# Side-chain swaps in a minibinder against a PadR family regulator

The surface this binder covers is a patch of helices, strands and loops where tyrosines, proline and glycine lie among charged side chains. It belongs to the target, a PadR family transcriptional regulator from the Terrabacteria group.

Target sequence: MADIRKQIKKGLLEIAVLDLLLEDDSYGYVIIQKLKEYSDGIFDLKEGTLYPILYRLEDSKYIESYWKTMNELRSKPRKYYKITNEGRKVFSEILEDYNFITGGLNSILNRRKEGKGV

Starting minibinder, 65 residues: QSYKFTDETFEELARLQVEEKIEEGEEVGLEEVEEMAEEAADYFSPEELAKLREALKKYIEELQQ

A model of the two together, with the target as the first chain:
Amino acid sequence: MADIRKQIKKGLLEIAVLDLLLEDDSYGYVIIQKLKEYSDGIFDLKEGTLYPILYRLEDSKYIESYWKTMNELRSKPRKYYKITNEGRKVFSEILEDYNFITGGLNSILNRRKEGKGV
Amino acid sequence: QSYKFTDETFEELARLQVEEKIEEGEEVGLEEVEEMAEEAADYFSPEELAKLREALKKYIEELQQ
């Protein structure tokens, strides 16, 4: 089985990626830098982990991609990602589910702090 | 989790991973294939990693010609 810590991060990564793309269209390197920066290093990904996530999100129609040339005559185009309307909808639903589930977990965890017979 | 990657998908992922590293100035050669494949170890099964590894090797060999 996968490490529990890694499973928790993996389950949250799609939420984080969709949120970043709600702000701006972006490409893989920038997504990796923002995940690390905004999470204070908690989401420290390599390209090999990020691109399968992006591919799955695109195949699910939650994001879509396009090619953009940074310096037209001197570099290859980069693959940019943008969130779709379906992706915006699913992000809202997942965030509600996250809050509901974590609320339930916190209720379990806080039973001992409330002095309920321990 | 039930999502299935095809062989064509692994070829595309390999190209993206290699091209991004080149664009950022990182070294990309056959000696880096194992490390590059291991970047995805948290996401892929051993069977999927083997497919990614072969796709990485193939693309890098094409670039070196």

All structures and binding effects here are model predictions, and experiments might show otherwise. Each variant is made from, and compared with, the best design so far, called the baseline.

## 1. Y to E at position 3

In a binder loop, Y3 rests against target R56 and D59 and hydrogen-bonds to D59. True or false: glutamate here would boost affinity.

False; predicted affinity stays level. E3 finds no lasting partner, which suggests that the tyrosine's contacts contribute little in this design. The starting design remains the baseline.

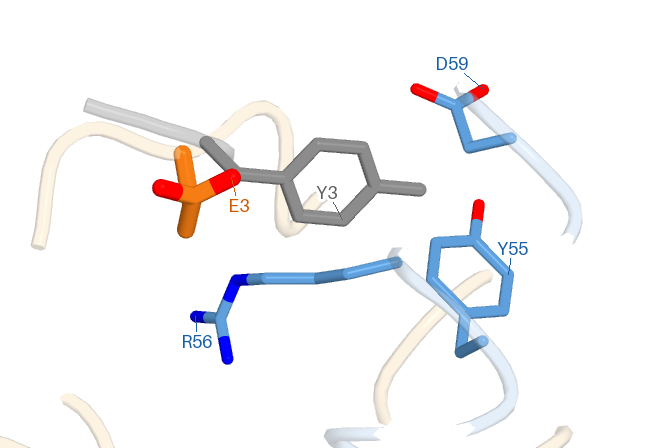
Y to E at position 3 near target Y55, R56 and D59, with the old side chain gray, the new one orange and target residues blue. These views use one predicted model apiece and draw its polar contacts as dashes; only those that persist from model to model count as bonds in the text.

## 2. E to M at position 12

On the binder's first helix, E12 forms a salt bridge with target K79. Does the methionine variant still hold onto the target as well as before?

No, it is predicted to hold on less well, so E12 stays. No reliable bound structure emerges, but a neutral side chain cannot keep the salt bridge, a plausible cause.

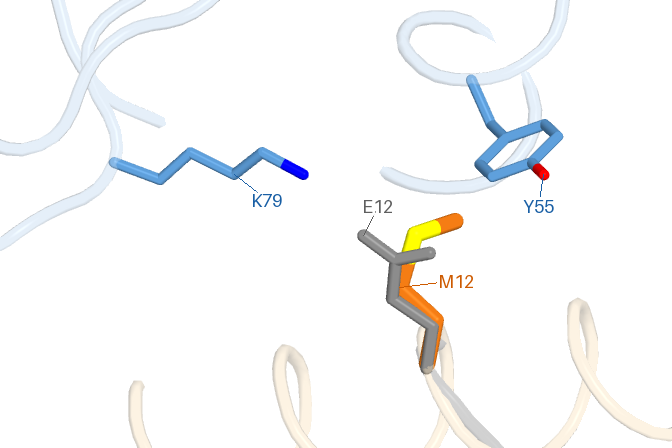
E to M at position 12, overlaid on the earlier design's pose, near target Y55 and K79.

## 3. T to S at position 9

The binder's T9, in the first helix, touches target Y55. What happens to affinity when serine is introduced?

Computed affinity holds steady, and the baseline is unchanged. S9 still reaches target Y55, so threonine's extra methyl group seems dispensable.

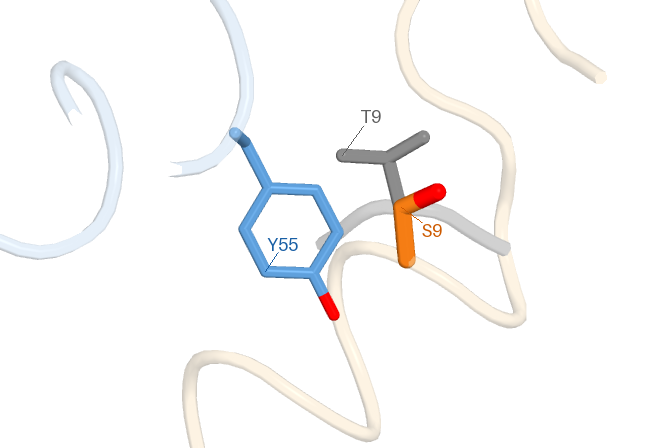
T to S at position 9, beside target Y55.

## 4. E to H at position 39, Y to I at position 43

On the binder's second helix, E39 touches target K46, lies near E47 and hydrogen-bonds to the G48 backbone, while its own backbone bonds to target T49. Binder loop residue Y43 lies against target K10, P52 and I53. Does binding survive both swaps intact?

No, predicted binding weakens, and the pair is dropped. The variant cannot be placed on the target with confidence, and neither swap can be blamed alone.

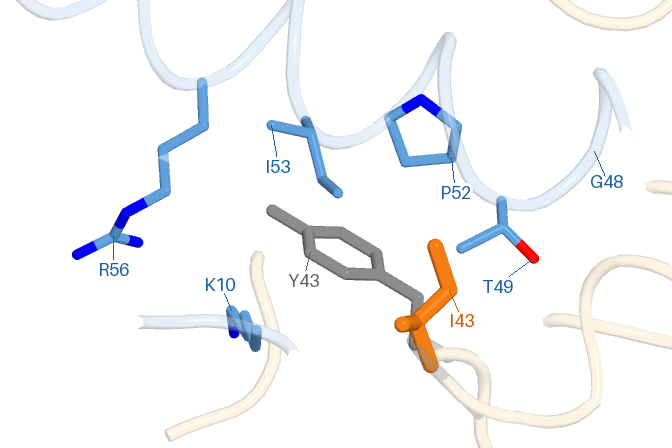
Y to I at position 43, among target K10, T49, P52, I53 and R56.

## 5. E to F at position 12, E to V at position 39

Binder E12 pairs with target K79, and binder E39 bonds to the backbone of target G48. True or false: these two hydrophobic replacements would boost affinity.

False; modelled affinity goes down, and both glutamates stay. The bound arrangement is uncertain. Neither new side chain can supply those polar interactions, so either loss could matter.

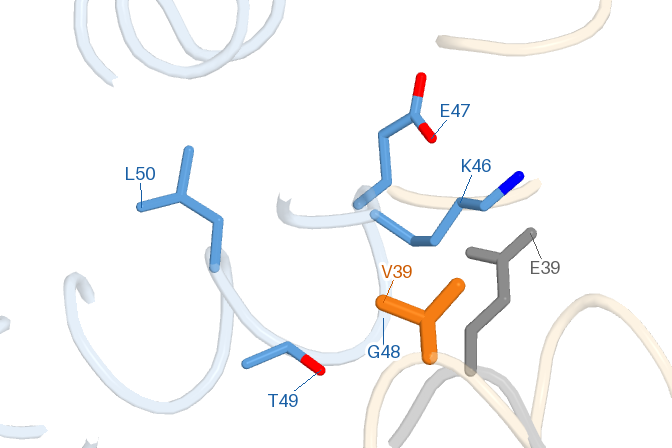
E to V at position 39, overlaid on the earlier design's pose, near target K46 through L50.

## 6. T to I at position 9, Q to M at position 17

Binder T9 touches target Y55, while Q17, farther along the binder's first helix, only grazes target E47, G48 and Y51. Does this variant hold on as well as the baseline?

Yes, just as well in the prediction, though it is not adopted. I9 keeps the contact with target Y55, and M17 settles against target E47 and G48. The binder also shifts, and its Y3 leaves target D59, so gains and losses may cancel.

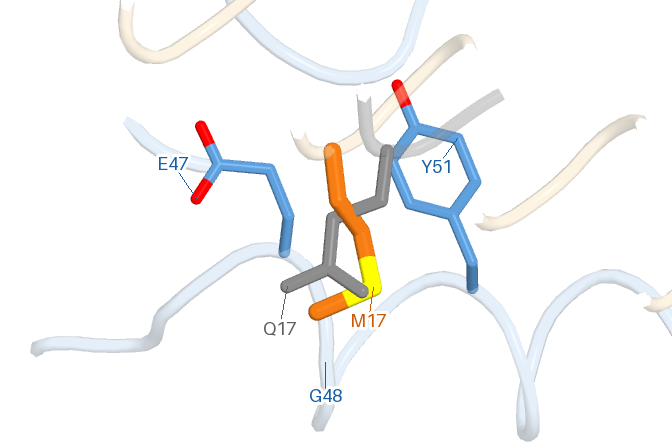
Q to M at position 17, near target E47, G48 and Y51.

## 7. Y to F at position 3, T to R at position 9

Binder Y3 touches target R56 and hydrogen-bonds to D59, and binder T9 meets target Y55. What happens to affinity when both swaps are introduced?

Predicted affinity rises sharply, and this becomes the baseline. F3 still touches target R56 but gives up D59. R9 lies against target Y55 and forms a salt bridge with D59, while binder E12 gains a hydrogen bond to target Y55. Arginine's reach and charge offer a likely explanation, although no variant separates the two swaps.

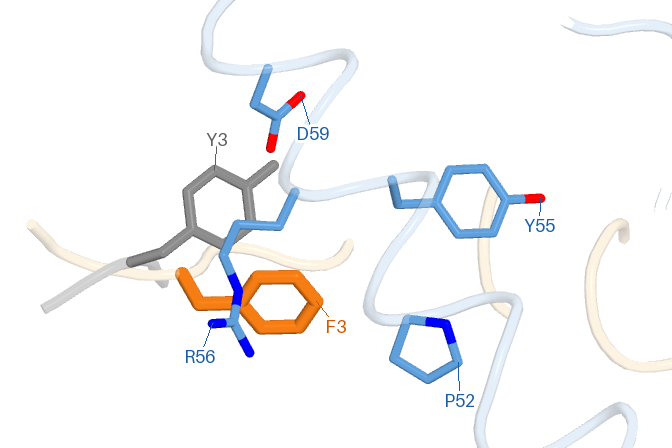
Y to F at position 3, near target P52, Y55, R56 and D59.

## 8. Y to E at position 43

The binder's Y43 now contacts target K10, P52, I53 and R56. Does binding survive a glutamate here intact?

No, it weakens in the model, so Y43 stays. E43 forms salt bridges with target K10 and R56 and still touches P52, but loses I53. Charge pairs that compete with water may not repay the loss of a broad aromatic ring.

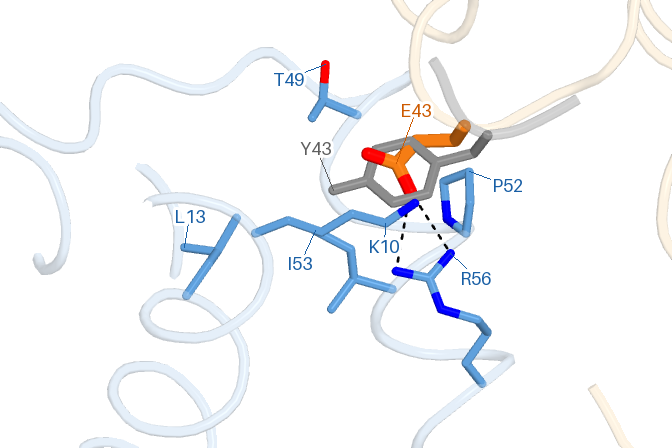
Y to E at position 43, among target K10, P52, I53 and R56.

## 9. E to I at position 20, E to Y at position 24

In the binder's first helix, E20 touches target E47 and Y51, hydrogen-bonding to the latter, and binder E24 leans on target Y29. Both lie near the negative charge of target E47. True or false: these uncharged replacements would boost affinity.

False; predicted affinity drops steeply, and the pair is discarded. Y24 still meets target Y29, but I20 retains only target E47, and binder D42 loses a salt bridge with target K6. The missing bond to target Y51 may outweigh any relief from repulsion, though either swap could contribute.

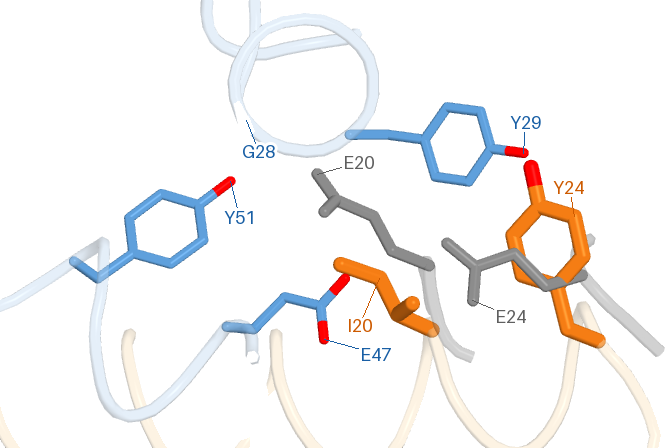
E to I at position 20 and E to Y at position 24, near target G28, Y29, E47 and Y51.

## 10. R to Y at position 15

R15, on the binder's first helix, touches W67 on a target strand. Does the tyrosine variant still hold onto the target as well as before?

Yes, and it is predicted to hold even better, making it the baseline. Y15 fits against target W67, K76 and P77 and hydrogen-bonds to the P77 backbone. Binder E19 also gains contact with target K76. The ring probably supplies a broad packing face while its hydroxyl secures the target loop.

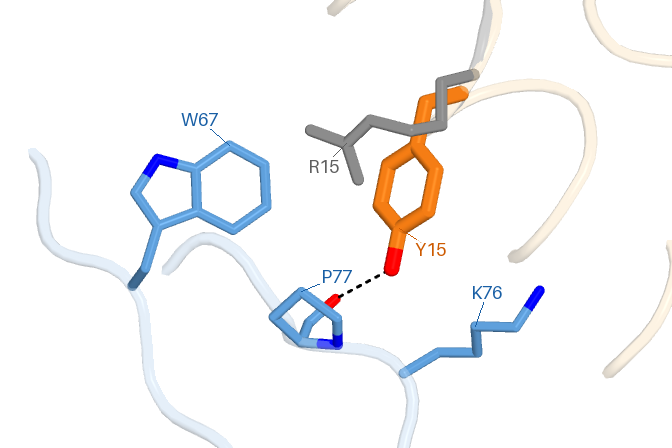
R to Y at position 15, beside target W67, K76 and P77.

## 11. L to Q at position 13, Q to M at position 17

Along the first helix, binder L13 touches target Y51, and binder Q17 touches target E47 and G48. What happens to affinity with both swaps?

Modelled affinity holds steady, and neither is carried forward. Q13 bonds to the target's G48 backbone and contacts Y51 and P52, while M17 spans target E47, G48 and Y51. Binder E20 loses its bond to the backbone of target Y29, perhaps offsetting those gains.

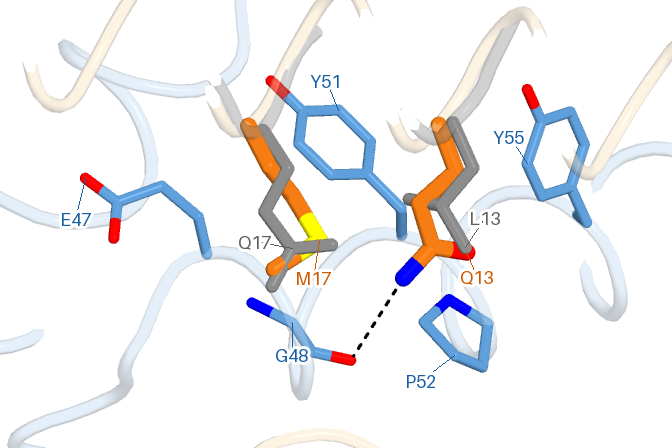
L to Q at position 13 and Q to M at position 17, near target E47, G48, Y51, P52 and Y55.

## 12. L to Q at position 13, Y to E at position 43

Binder L13 meets target Y51, while binder Y43 covers target K10, T49, P52, I53 and R56. Does binding survive this pair intact?

Yes, predicted binding is about the same, and the baseline stands. Q13 again bonds to the target's G48 backbone, and E43 forms salt bridges with target K10 and R56. Since E43 alone hurts the previous baseline, Q13 may be compensating.

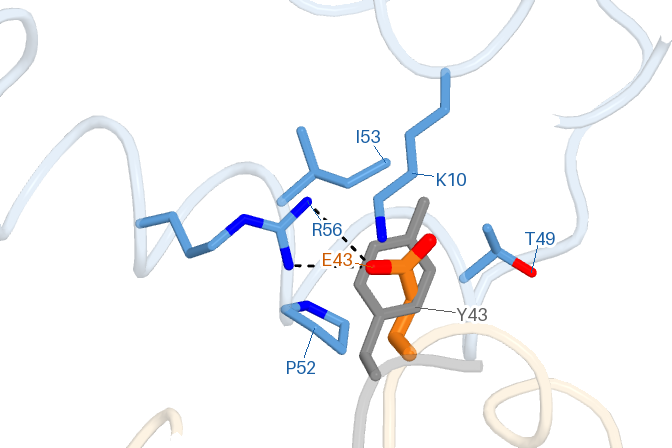
Y to E at position 43, among target K10, T49, P52, I53 and R56.

## 13. Y to E at position 43

Binder Y43 starts from the same contacts, including target T49 and I53, but this time binder L13 stays. True or false: glutamate alone would boost affinity.

False; computed affinity goes down, so Y43 is retained. E43 makes both salt bridges but loses target T49 and I53. Comparison with variant 12 supports the inference that binder Q13 offsets the cost of removing the ring.

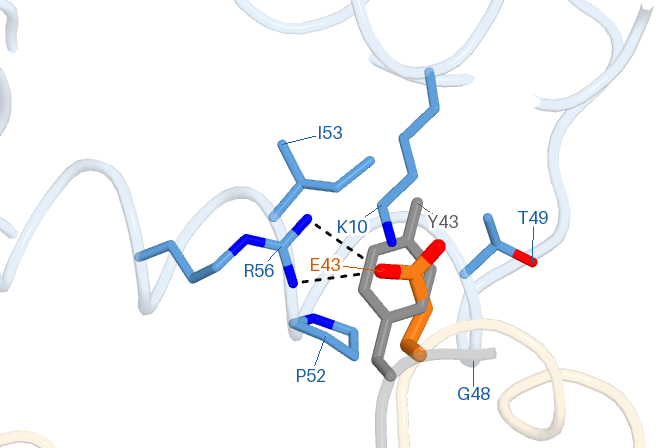
Y to E at position 43, near target K10, G48, T49, P52, I53 and R56.

## 14. E to R at position 39

Binder E39 touches target K46, hydrogen-bonds with G48 and T49, and sits near the like-charged E47. Does the arginine variant hold on as well as before?

No, its predicted hold is weaker, and E39 stays. R39 keeps target K46 and forms a salt bridge with E47, but both hydrogen bonds disappear. Those bonds appear to be worth more than matching the neighboring charge.

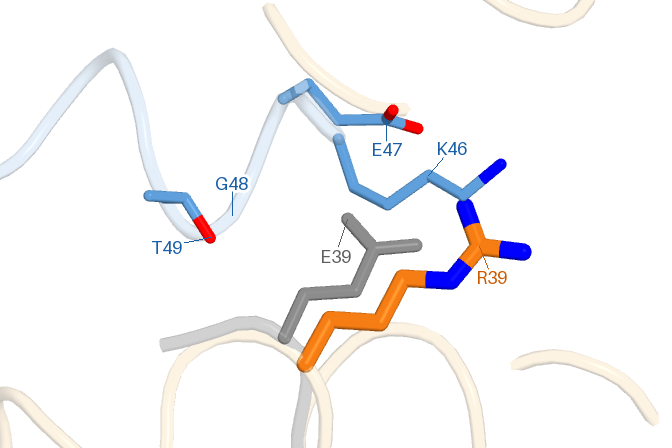
E to R at position 39, beside target K46, E47, G48 and T49.

## 15. Y to L at position 15

Binder Y15 lies against target W67, K76 and P77 and bonds to the P77 backbone. What happens to affinity when leucine takes its place?

Predicted affinity falls sharply, so Y15 stays. L15 has no stable contact with the target, and binder E12 and L16 also lose their packing against target W67. Hydrophobicity alone seems insufficient without tyrosine's reach, flat ring and hydroxyl.

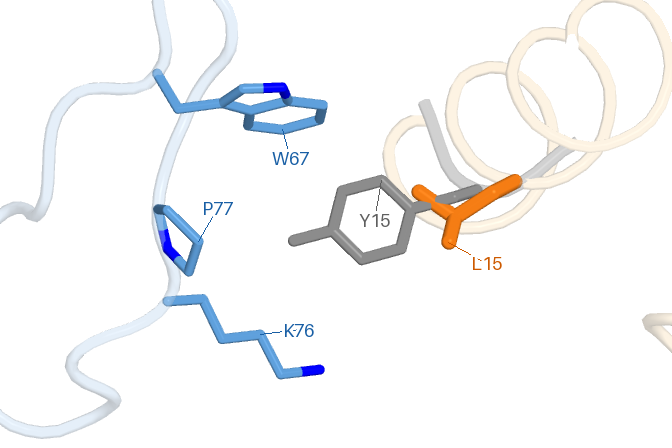
Y to L at position 15, near target W67, K76 and P77.

## 16. Q to N at position 17

Binder Q17 rests on target E47 and G48. Does binding survive shortening this side chain by one carbon?

No, modelled binding weakens, and the swap is dropped. N17 still touches target E47 and gains a hydrogen bond to the G48 backbone, while binder E39 loses its packing there. These contacts do not clearly explain the decline.

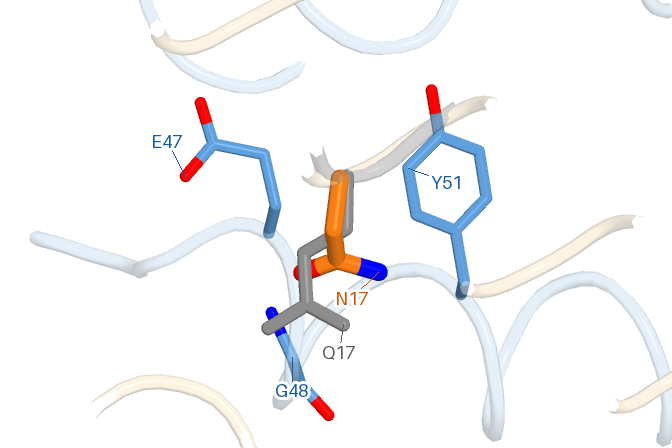
Q to N at position 17, near target E47, G48 and Y51.

## 17. Q to H at position 17, E to Y at position 20

Binder Q17 touches target E47 and G48, while binder E20 hydrogen-bonds to target Y51 and the Y29 backbone. True or false: these two rings would boost affinity.

False; predicted affinity goes down, leaving the baseline in place. H17 bonds to target E47, and Y20 spreads over target G28, Y29, I32 and E47, but both of the glutamate's hydrogen bonds vanish. As in variant 9, losing binder E20 is a plausible cause, though it is never tested alone.

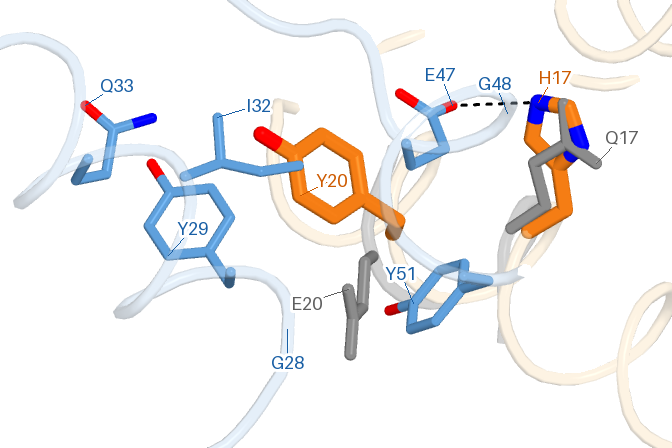
E to Y at position 20 and Q to H at position 17, near target G28, Y29, I32, E47, G48 and Y51.

## 18. Q to M at position 17, E to H at position 24

Binder Q17 meets target E47 and G48, and binder E24 touches target Y29 close to the negative E47. Does this variant hold on as well as the baseline?

Yes, and even better by prediction, so it becomes the baseline. M17 and H24 keep the same packing partners, while binder K21 gains packing against target E47 and binder A40 against target G48. Less repulsion from target E47 may help. M17 brings no net gain in variants 6 and 11, which hints at H24 without isolating it.

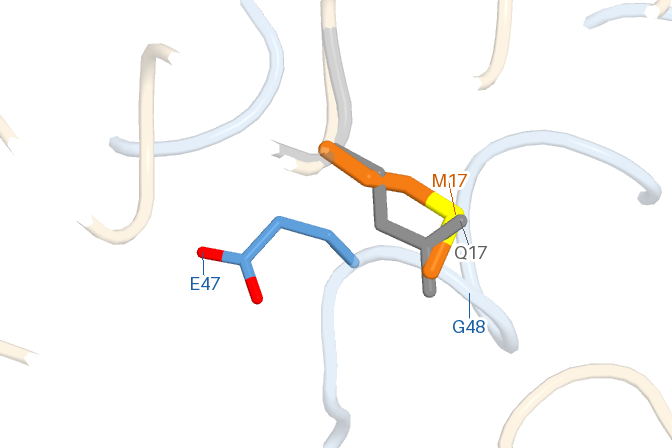
Q to M at position 17, beside target E47 and G48.

## 19. A to V at position 40

A40, on the binder's second helix, sits against target G48. What happens to affinity when valine is introduced?

Computed affinity falls, and A40 stays. V40 reaches target P52 as well as G48, but binder M17 loses its packing against target E47, and binder E39 against target G48. The branched side chain probably crowds a close fit.

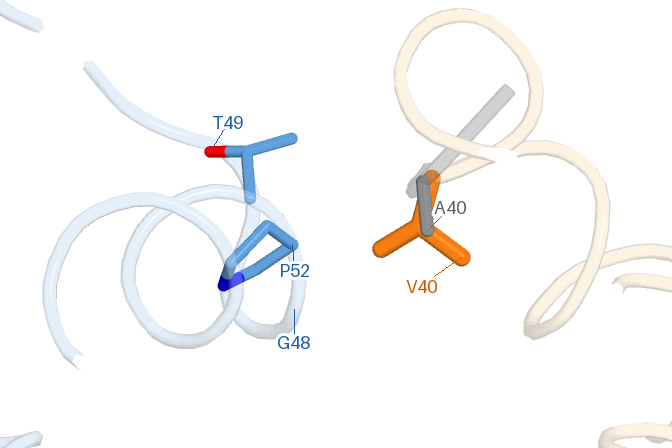
A to V at position 40, near target G48, T49 and P52.

## The resulting design and what the target favors

Variant 18 is the best design overall. It carries F3, R9, Y15, M17 and H24, has a confidently modelled interface, and is predicted to bind far better than the start.

Final sequence: QSFKFTDERFEELAYLMVEEKIEHGEEVGLEEVEEMAEEAADYFSPEELAKLREALKKYIEELQQ

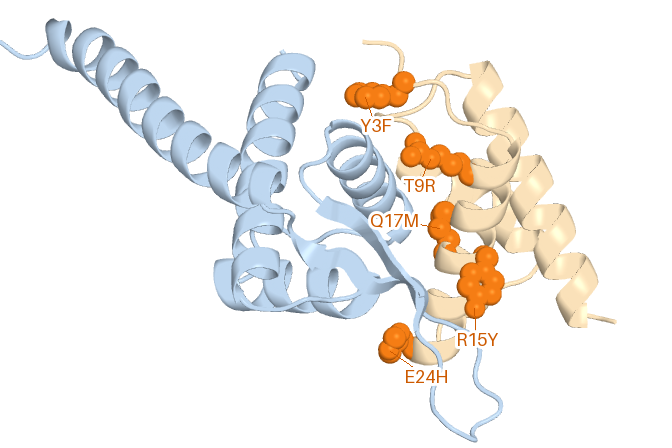
The whole final complex, with the target pale blue, the binder pale orange and side chains that differ from the start as orange spheres.

On the binder's first helix, the predictions favor tyrosine at position 15 against target W67, K76 and P77. They also favor arginine at position 9, reaching target Y55 and D59, together with phenylalanine at loop position 3. Glutamate suits position 12, opposite target K79, and apparently position 20, where it bonds to target Y51 and the Y29 backbone. Methionine at 17 and histidine at 24 are favored as a pair near target E47 and Y29.

On the second helix and the following loop, the predictions favor a hydrogen-bonding glutamate at 39, a small alanine at 40 against target G48, and tyrosine at 43 over target P52 and I53.

They disfavor leucine at 15, asparagine at 17, valine at 40, glutamate at 43 without glutamine at 13, and swaps that remove the polar contacts at 12, 20 or 39. On this surface, a new salt bridge can still lower predicted affinity when it comes at the expense of existing packing or backbone hydrogen bonds.